Substitutions in a helical minibinder against a plant rhodanese domain

The starting design is a 63-residue minibinder with two helices, and modelling finds no reliable way to seat it on its target, a rhodanese domain-containing protein from flowering plants (Mesangiospermae). The target sequence may be only one domain of that protein.

Target: MEQPTAQQPQYSTPSAPYKVSQNSSETEVSTVDVLAAKDLVVGLGSHYLDVRTTEEFEKGHADVEKAANIPYMFATPEGRVKNPKFLEQVSSLYRKEDHIVVGCQSGVRSLHAATDLLGAGFKDVKNMGGGYLAWVENGLATRKPEAATDEVAAEP

Starting design: QIFRIISKILRILDELWDIYYERGDPKGARIVDILIDRLQAFYDAVYEAEEEAEREREEEAAR

The predicted pose of the binder on its target:
């Protein structure tokens, strides 16, 4: 039961990312692809935190049962401005030990938001890479926030 | 394919916005915000046009 042994050259690329550790939190943000994020928020019950503006959220968002929208930045005629109450607002909805996936439109704002949350002591925060755009590209379920719906009175 | 390319460009523009903001260049950041908004509107318009075209073909085929 023997296979012939052949020499195999081991060749690997040396370009590895650096860990950032100087004068910063020991935390580093985990970015997962959109399909992994979907498994976490749909299959495993992680919270989904959409950090897009309310205007973006109202046009359509990921159809996730445990979703909330807290903007990381506001759109103004003069440009983007940070939400100065972001950490306060997130802390009012979630405990530090909750499992949170953060998403925005493209994955950039949510990376910053996730970094801020980890720095504030949240224990498990992942960034959804590619954001809502990737969610839509992969055909994942979306919806709009529910408008108030008057129930039709039960009349014939 | 086109939506994947536009999404990559939107990500690059978001990163460019960060560079202008960190540099303390609000005029540059505002210009990048305008580009992002226009490109997102283009994405949305193309997406909706393709959905409408697909709906019309399905209705035609179902006659």
């Amino acid at each position: 039961m023997e296979q012939p042994t052949a020499q195999q050259p081991q060749y690997s690329t040396p370009s590895a990312p650096y860990k950032v550790s100087q004068n910063s939190s020991e935390t580093e943000v985990s970015t997962v692809d959109v399909l992994a994020a979907k498994d976490l928020v749909v299959g495993l019950g992680s919270h989904y935190l959409d950090v897009r503006t309310t205007e973006e959220f109202e046009k359509g968002h990921a159809d996730v049962e445990k979703a909330a929208n807290i903007p990381y930045m506001f759109a103004t005629p003069e440009g983007r401005v940070k939400n100065p109450k972001f950490l306060e607002q997130v802390s009012s909805l979630y405990r530090k030990e909750d499992h949170i996936v953060v998403g925005c439109q493209s994955g950039v704002r949510s990376l910053h938001a996730a970094t801020d949350l980890l720095g504030a002591g949240f224990k498990d925060v992942k960034n959804m890479g590619g954001g809502y755009l990737a969610w839509v590209e992969n055909g994942l379920a979306t919806r709009k926030p529910e408008a108030a719906t008057d129930e039709v009175a039960a009349e014939p | 394919q086109i939506f994947r390319i536009i999404s990559k460009i939107l990500r690059i523009l978001d990163e460019l916005w960060d560079i202008y903001y960190e540099r303390g260049d609000p005029k540059g950041a505002r210009i990048v915000d305008i580009l992002i908004d226009r490109l997102q509107a283009f994405y949305d318009a193309v997406y909706e046009a393709e959905e409408e075209a697909e709906r019309e073909r399905e209705e035609e085929a179902a006659r």

Every structure and every change in binding described here comes from computation, not experiment. Each mutant is made from the best design so far, the incumbent, and compared with it. Substitutions always refer to the binder.

The first mutant carries R11Q and W17F in helix 1, where neither original residue has contacts that can be assigned. The pair is predicted to be neutral, and the starting design stays. The mutant is no easier to place, so it says little about either position.

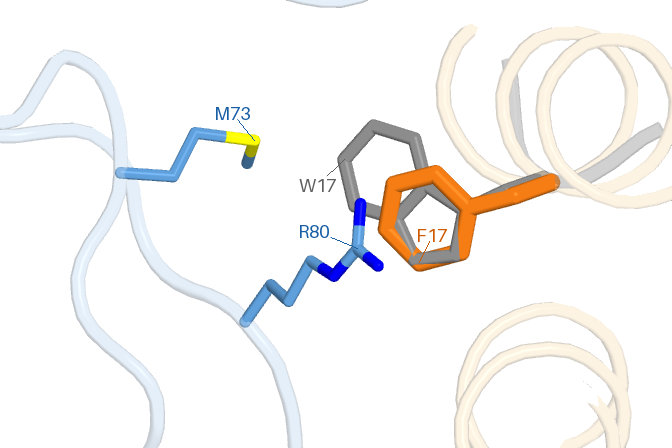
W17F near target M73 and R80, with the old binder laid onto the new pose; the old side chain is gray, the new one orange and the target's residues blue. Throughout, dashed lines are the polar contacts of just the one model drawn; the text counts only contacts that most of the models share.

F3L replaces an aromatic residue near the start of helix 1, again with no known contacts. The modelled interaction gets stronger, and the mutant becomes the incumbent. The binder now has a definite pose, with both helices against the target. L3 itself makes no lasting contact, so the contacts do not explain the gain.

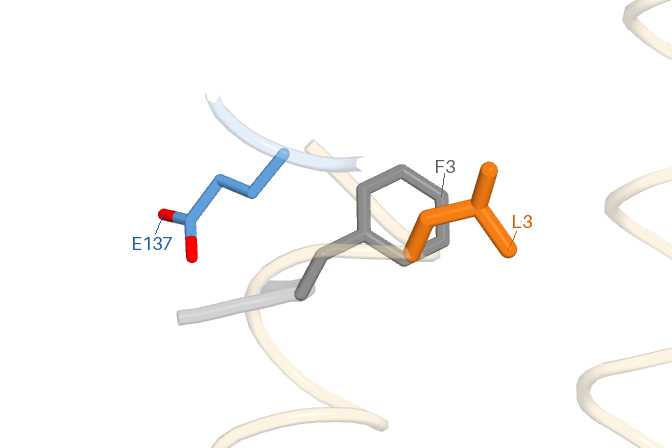
F3L, with target E137.

S7A, R11Y and D18N follow, all in helix 1. S7 rests on target L133 and R11 on target S106, while D18 lies against target V108 and H112 and hydrogen-bonds to the histidine. Predicted affinity decreases, and the mutant is dropped. Its placement is uncertain, and with three contacting residues changed at once, none can be singled out.

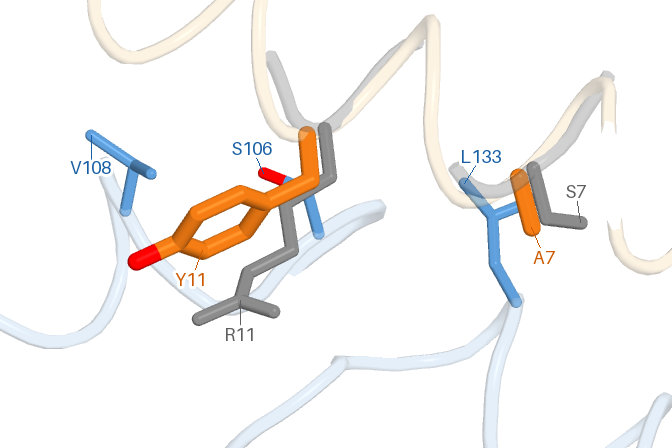
R11Y and S7A laid onto the earlier design's pose, with target S106, V108 and L133.

The next mutant pairs D14E with Y43F. D14 forms a salt bridge with target R80, hydrogen-bonds to S106 and touches V108; Y43, in helix 2, lies on target L133. The modelled interaction gets much weaker, and the incumbent stands. No dependable pose remains. Glutamate keeps the charge but carries it one carbon farther out, which may suit this site poorly, though the missing tyrosine hydroxyl cannot be excluded here.

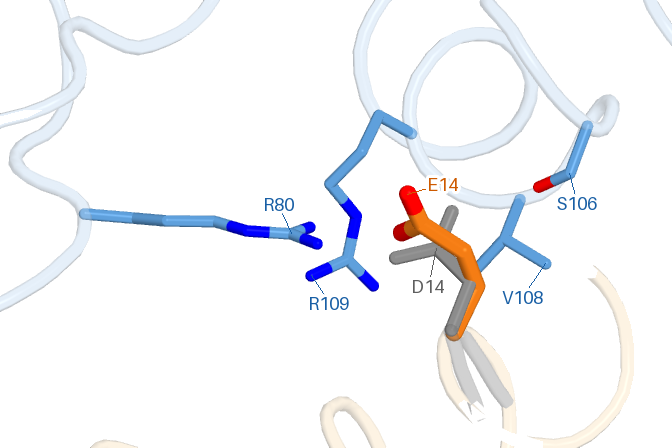
D14E laid onto the earlier design's pose, with target R80, S106, V108 and R109.

D14Y changes the same partner of target R80 and S106, this time with E22Q and I36D. E22 has no regular contact, and I36 only grazes R80. This set is predicted to be strongly deleterious and is discarded. The binder again cannot be placed reliably. Tyrosine cannot form the salt bridge, and an aspartate at 36 puts charge where a hydrophobic side chain was; either could be costly.

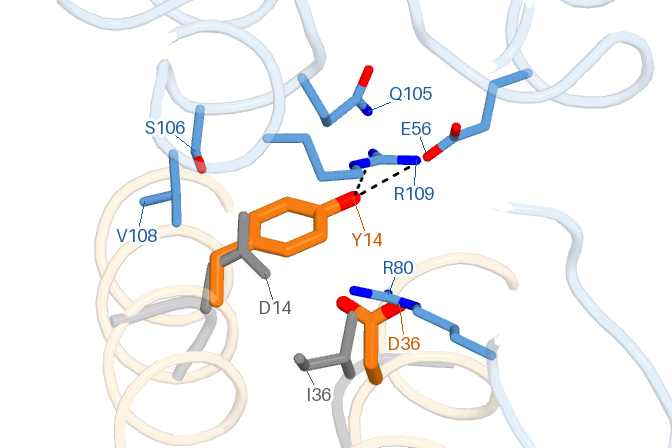
D14Y and I36D, with target E56, R80, Q105, S106, V108 and R109.

R11Q and Q40N shorten two polar residues, one lying on target S106 and the other hydrogen-bonded to target Q105. Predicted affinity falls, so neither is kept. The pose becomes too uncertain to show which change matters.

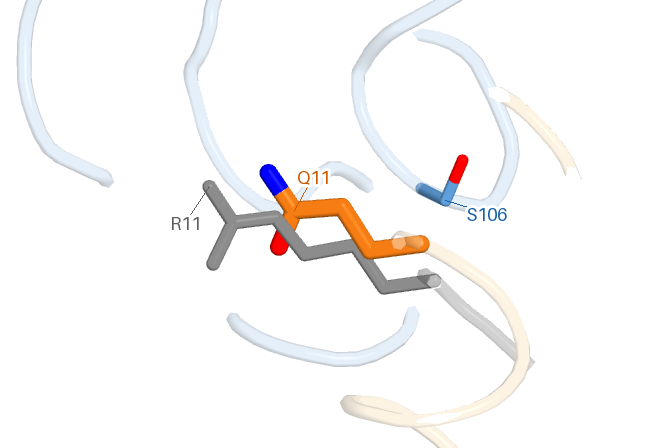
R11Q, with target S106.

I9T and W17F come next. I9 makes no consistent contact, whereas W17 sits against target M73 and R80. The combination is predicted to be beneficial and becomes the incumbent. T9 also stays off the target, and F17 keeps both of tryptophan's partners. A smaller ring may fit better between the methionine and the arginine's long side chain, but W17F brought no gain alongside R11Q in the starting design, and I9T may contribute indirectly.

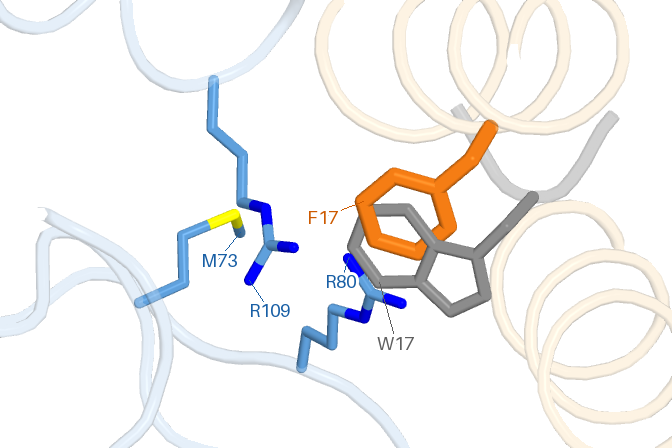
W17F, with target M73, R80 and R109.

R11Q, D14E and Y43F are now combined. In this incumbent, R11 hydrogen-bonds to the backbone of target S106, D14 hydrogen-bonds to S106 and touches V108, and Y43 rests on L133. The modelled interaction weakens, and the mutant is set aside. Q11 still touches S106 but loses the backbone bond. E14 forms salt bridges with target R80 and R109, yet gives up S106 and comes close to the negatively charged target E56. F43 adds target V136, while binder Y21 gains V81 and binder D18 loses V108. The lost hydrogen bonds and the repulsion plausibly outweigh the additions.

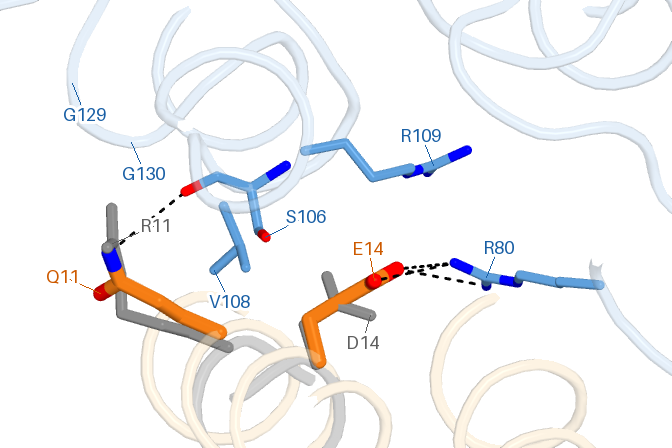
D14E and R11Q, with target R80, S106, V108, R109, G129 and G130.

Q40N and Y47N both fall in helix 2, where Q40 hydrogen-bonds to target Q105 and Y47 covers target V136. Predicted affinity drops sharply, leaving the incumbent in place. N40 preserves its hydrogen bond, but N47 no longer holds on to the target. The likelier cause is therefore position 47, where a short amide cannot shield a valine as an aromatic ring does.

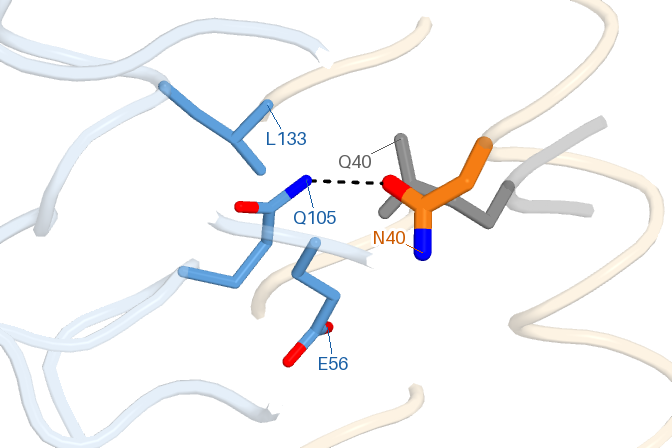
Q40N, with target E56, Q105 and L133.

A49L enlarges a helix 2 residue that has no steady partner on the target. Predicted affinity is essentially unchanged, and the substitution is not kept. Leucine finds no partner either, so its extra hydrophobic surface seems to go unused.

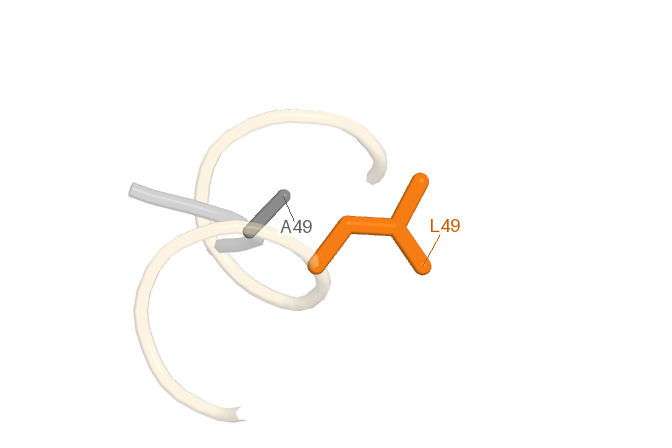
A49L, with no target residue near enough to draw.

S7R, L10I and Y43F change three residues that all lie against target L133. The modelled interaction gets much stronger, making this the incumbent. All three keep L133. R7 also reaches target A134 and forms a salt bridge with E137, and F43 extends to V136. Arginine seems well suited here, since its carbon chain can cover the hydrophobic face of this target helix while its tip meets the acid. The gain belongs to the set, however, and comes despite binder D18 losing V108 and binder D44 losing a salt bridge with target K59.

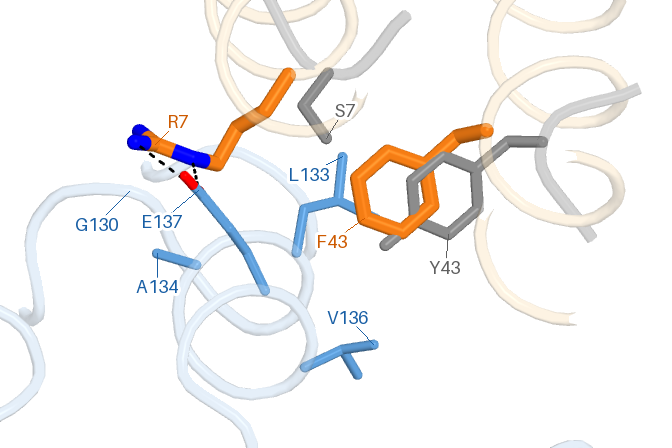
S7R and Y43F, with target G130, L133, A134, V136 and E137.

Y21F, F43M and Y47K alter three aromatic residues. Y21 lies on target M73 and K82, F43 on L133 and V136, and Y47 on V136. The result is a large decrease in predicted affinity, and the mutant is rejected. It has no trustworthy pose. Replacing both rings over V136 with flexible chains, one of them charged, is a plausible cause, although the Y21 hydroxyl may matter too.

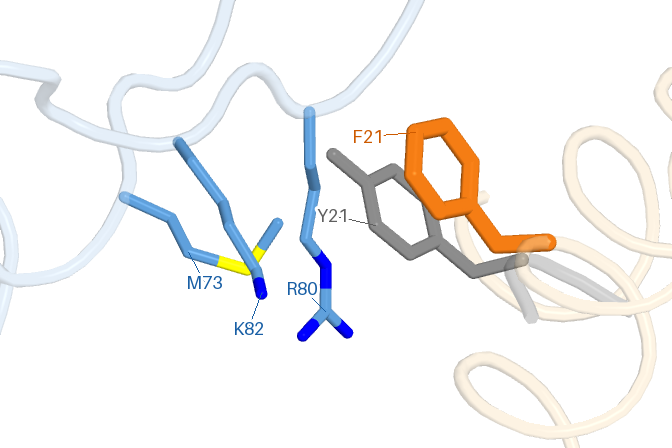
Y21F laid onto the earlier design's pose, with target M73, R80 and K82.

D14E and D33N change two aspartates that each form a salt bridge with target R80; D14 also contacts S106 and V108. Together they are predicted to be strongly deleterious and are not adopted. E14 keeps those partners and adds R109, but again approaches target E56. N33 touches target G79 and holds R80 through a hydrogen bond alone, and binder Y21 picks up V81. Repulsion from E56 and the lost charge at 33 could both contribute. Every mutant containing D14E has lost ground, though it has never been tested alone.

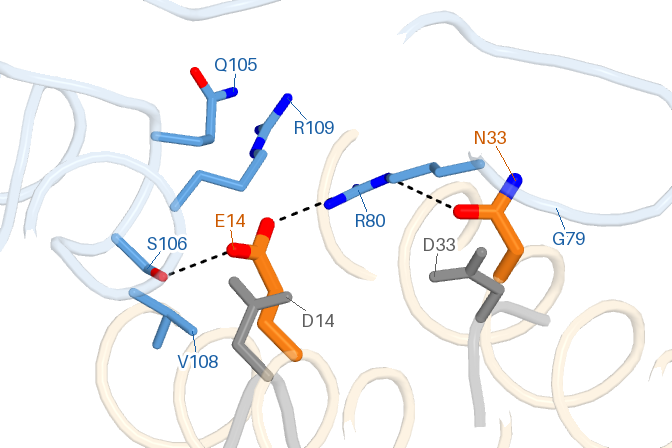
D14E and D33N, with target G79, R80, Q105, S106, V108 and R109.

D18M and Q40N replace residues that hydrogen-bond to target H112 and Q105, respectively. Predicted affinity increases, and both pass into the incumbent. M18 lies against the histidine without a hydrogen bond, and N40 keeps its bond to Q105. Binder E15 gains target V108 and Y21 gains V81, while R11 slips away from S106. Methionine may do well by covering the histidine ring without the cost of stripping water from a charge, but its effect is not isolated. Q40N, present in two earlier losses, is at least tolerated here.

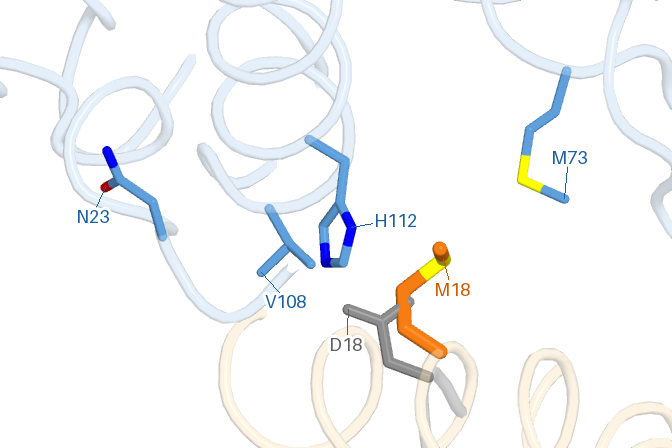
D18M, with target N23, M73, V108 and H112.

R4D, R30N and F43R are tried together. R4 lies against target E137, R30 just brushes target E78, and F43 covers L133 and V136. The modelled interaction gets weaker, and the incumbent is retained. D4 scarcely reaches E137. N30 hydrogen-bonds to the backbone of E78, and R43 to that of L133, which it still touches, but it leaves V136. The new bonds apparently do not make up for reduced hydrophobic cover and an acid placed near E137.

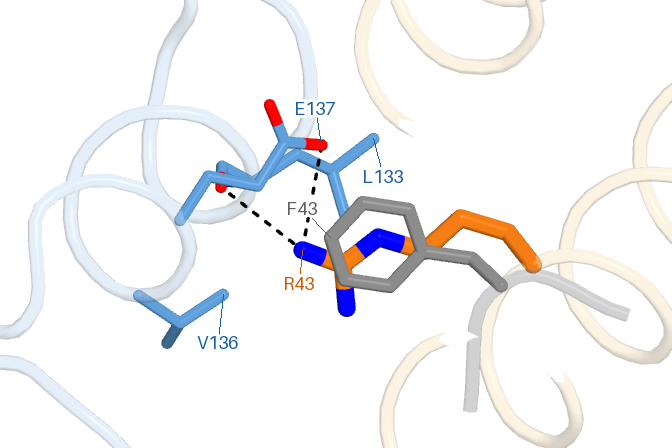
F43R, with target L133, V136 and E137.

R7Q, R11K and E15P return to helix 1. R7 spans target L133 and A134 and pairs with E137, R11 lightly touches S106 and V108, and E15 rests on V108. Predicted affinity decreases steeply, and none is carried forward. The binder cannot be placed with confidence. Glutamine cannot form the salt bridge, and a proline in mid-helix removes a backbone hydrogen bond and may kink the main binding helix.

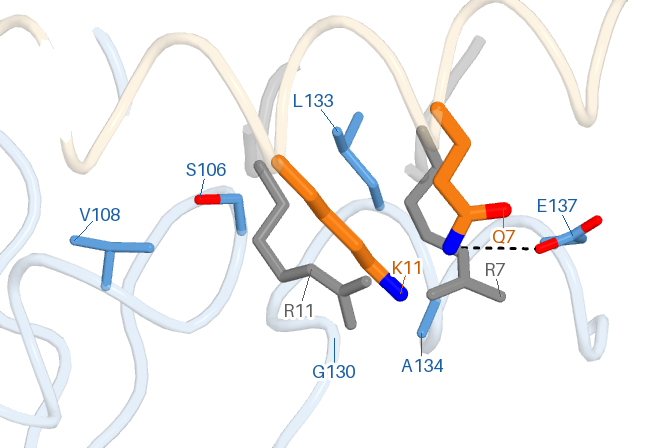
R7Q and R11K, with target S106, V108, G130, L133, A134 and E137.

I34A and A62P affect helix 2 residues without lasting target contacts. They are predicted to be neutral, so the incumbent stays. Neither new residue engages the target, and a proline so near the chain end probably has little helix to disturb.

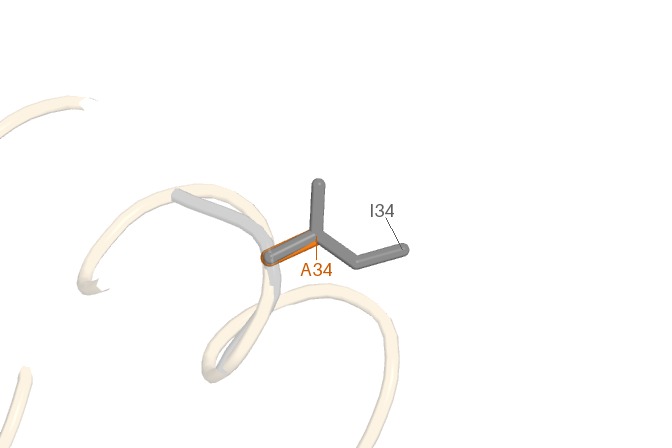
I34A, with no target residue near enough to draw.

Y20F and R57G change one residue in each helix, neither in regular contact with the target. The modelled interaction is about as strong as before, and the pair is not kept. F20 and G57 also stay clear of the interface, which likely explains the tolerance.

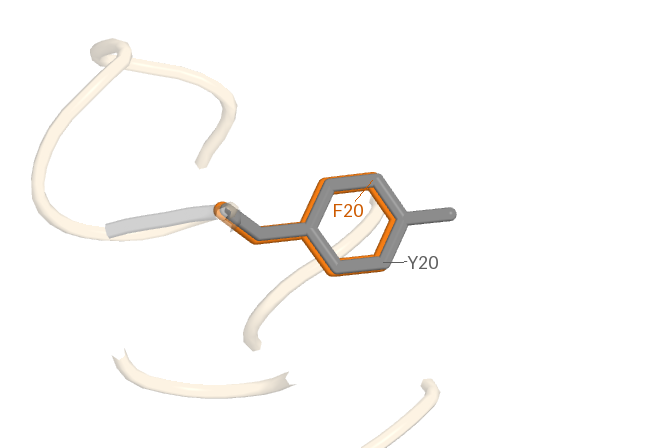
Y20F and R57G's partner view is limited to Y20F, with no target residue near enough to draw.

The best design overall carries F3L, S7R, I9T, L10I, W17F, D18M, Q40N and Y43F. Its predicted binding is far stronger than that of the start, and its interface is modelled with confidence.

Final design: QILRIIRKTIRILDELFMIYYERGDPKGARIVDILIDRLNAFFDAVYEAEEEAEREREEEAAR

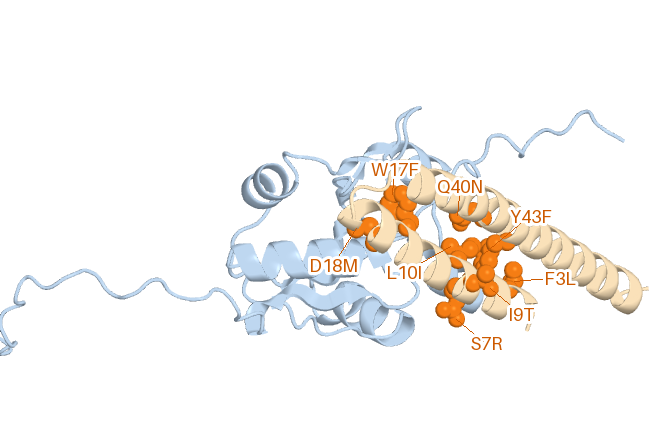
The final complex, with the target pale blue, the binder pale orange and the side chains that differ from the start as orange spheres.

The predictions favor a binder that covers the target's hydrophobic L133 and V136, here with isoleucine at 10 and aromatic rings at 43 and 47. Beside that patch they favor a long, positive side chain at 7 to pair with target E137, which binder R4 also touches. Around target R80 they favor aspartates at 14 and 33, the former also bonding to S106. Rings at 17 and 21 cover target M73, with Y21 also touching V81 and hydrogen-bonding to the backbone of K82. Methionine at 18 against target H112, E15 against V108 and an amide at 40 for Q105 complete the interface.

The predictions count against glutamate at 14, which reaches toward target E56, and against tyrosine there. They also disfavor removing the charge at 7 or 33, an acid at 4, non-aromatic replacements at 43 or 47, and proline within helix 1. All of these warnings are inferred from mutants with several substitutions. Changes away from the interface are mostly predicted to be neutral, though F3L shows that a residue need not touch the target to matter.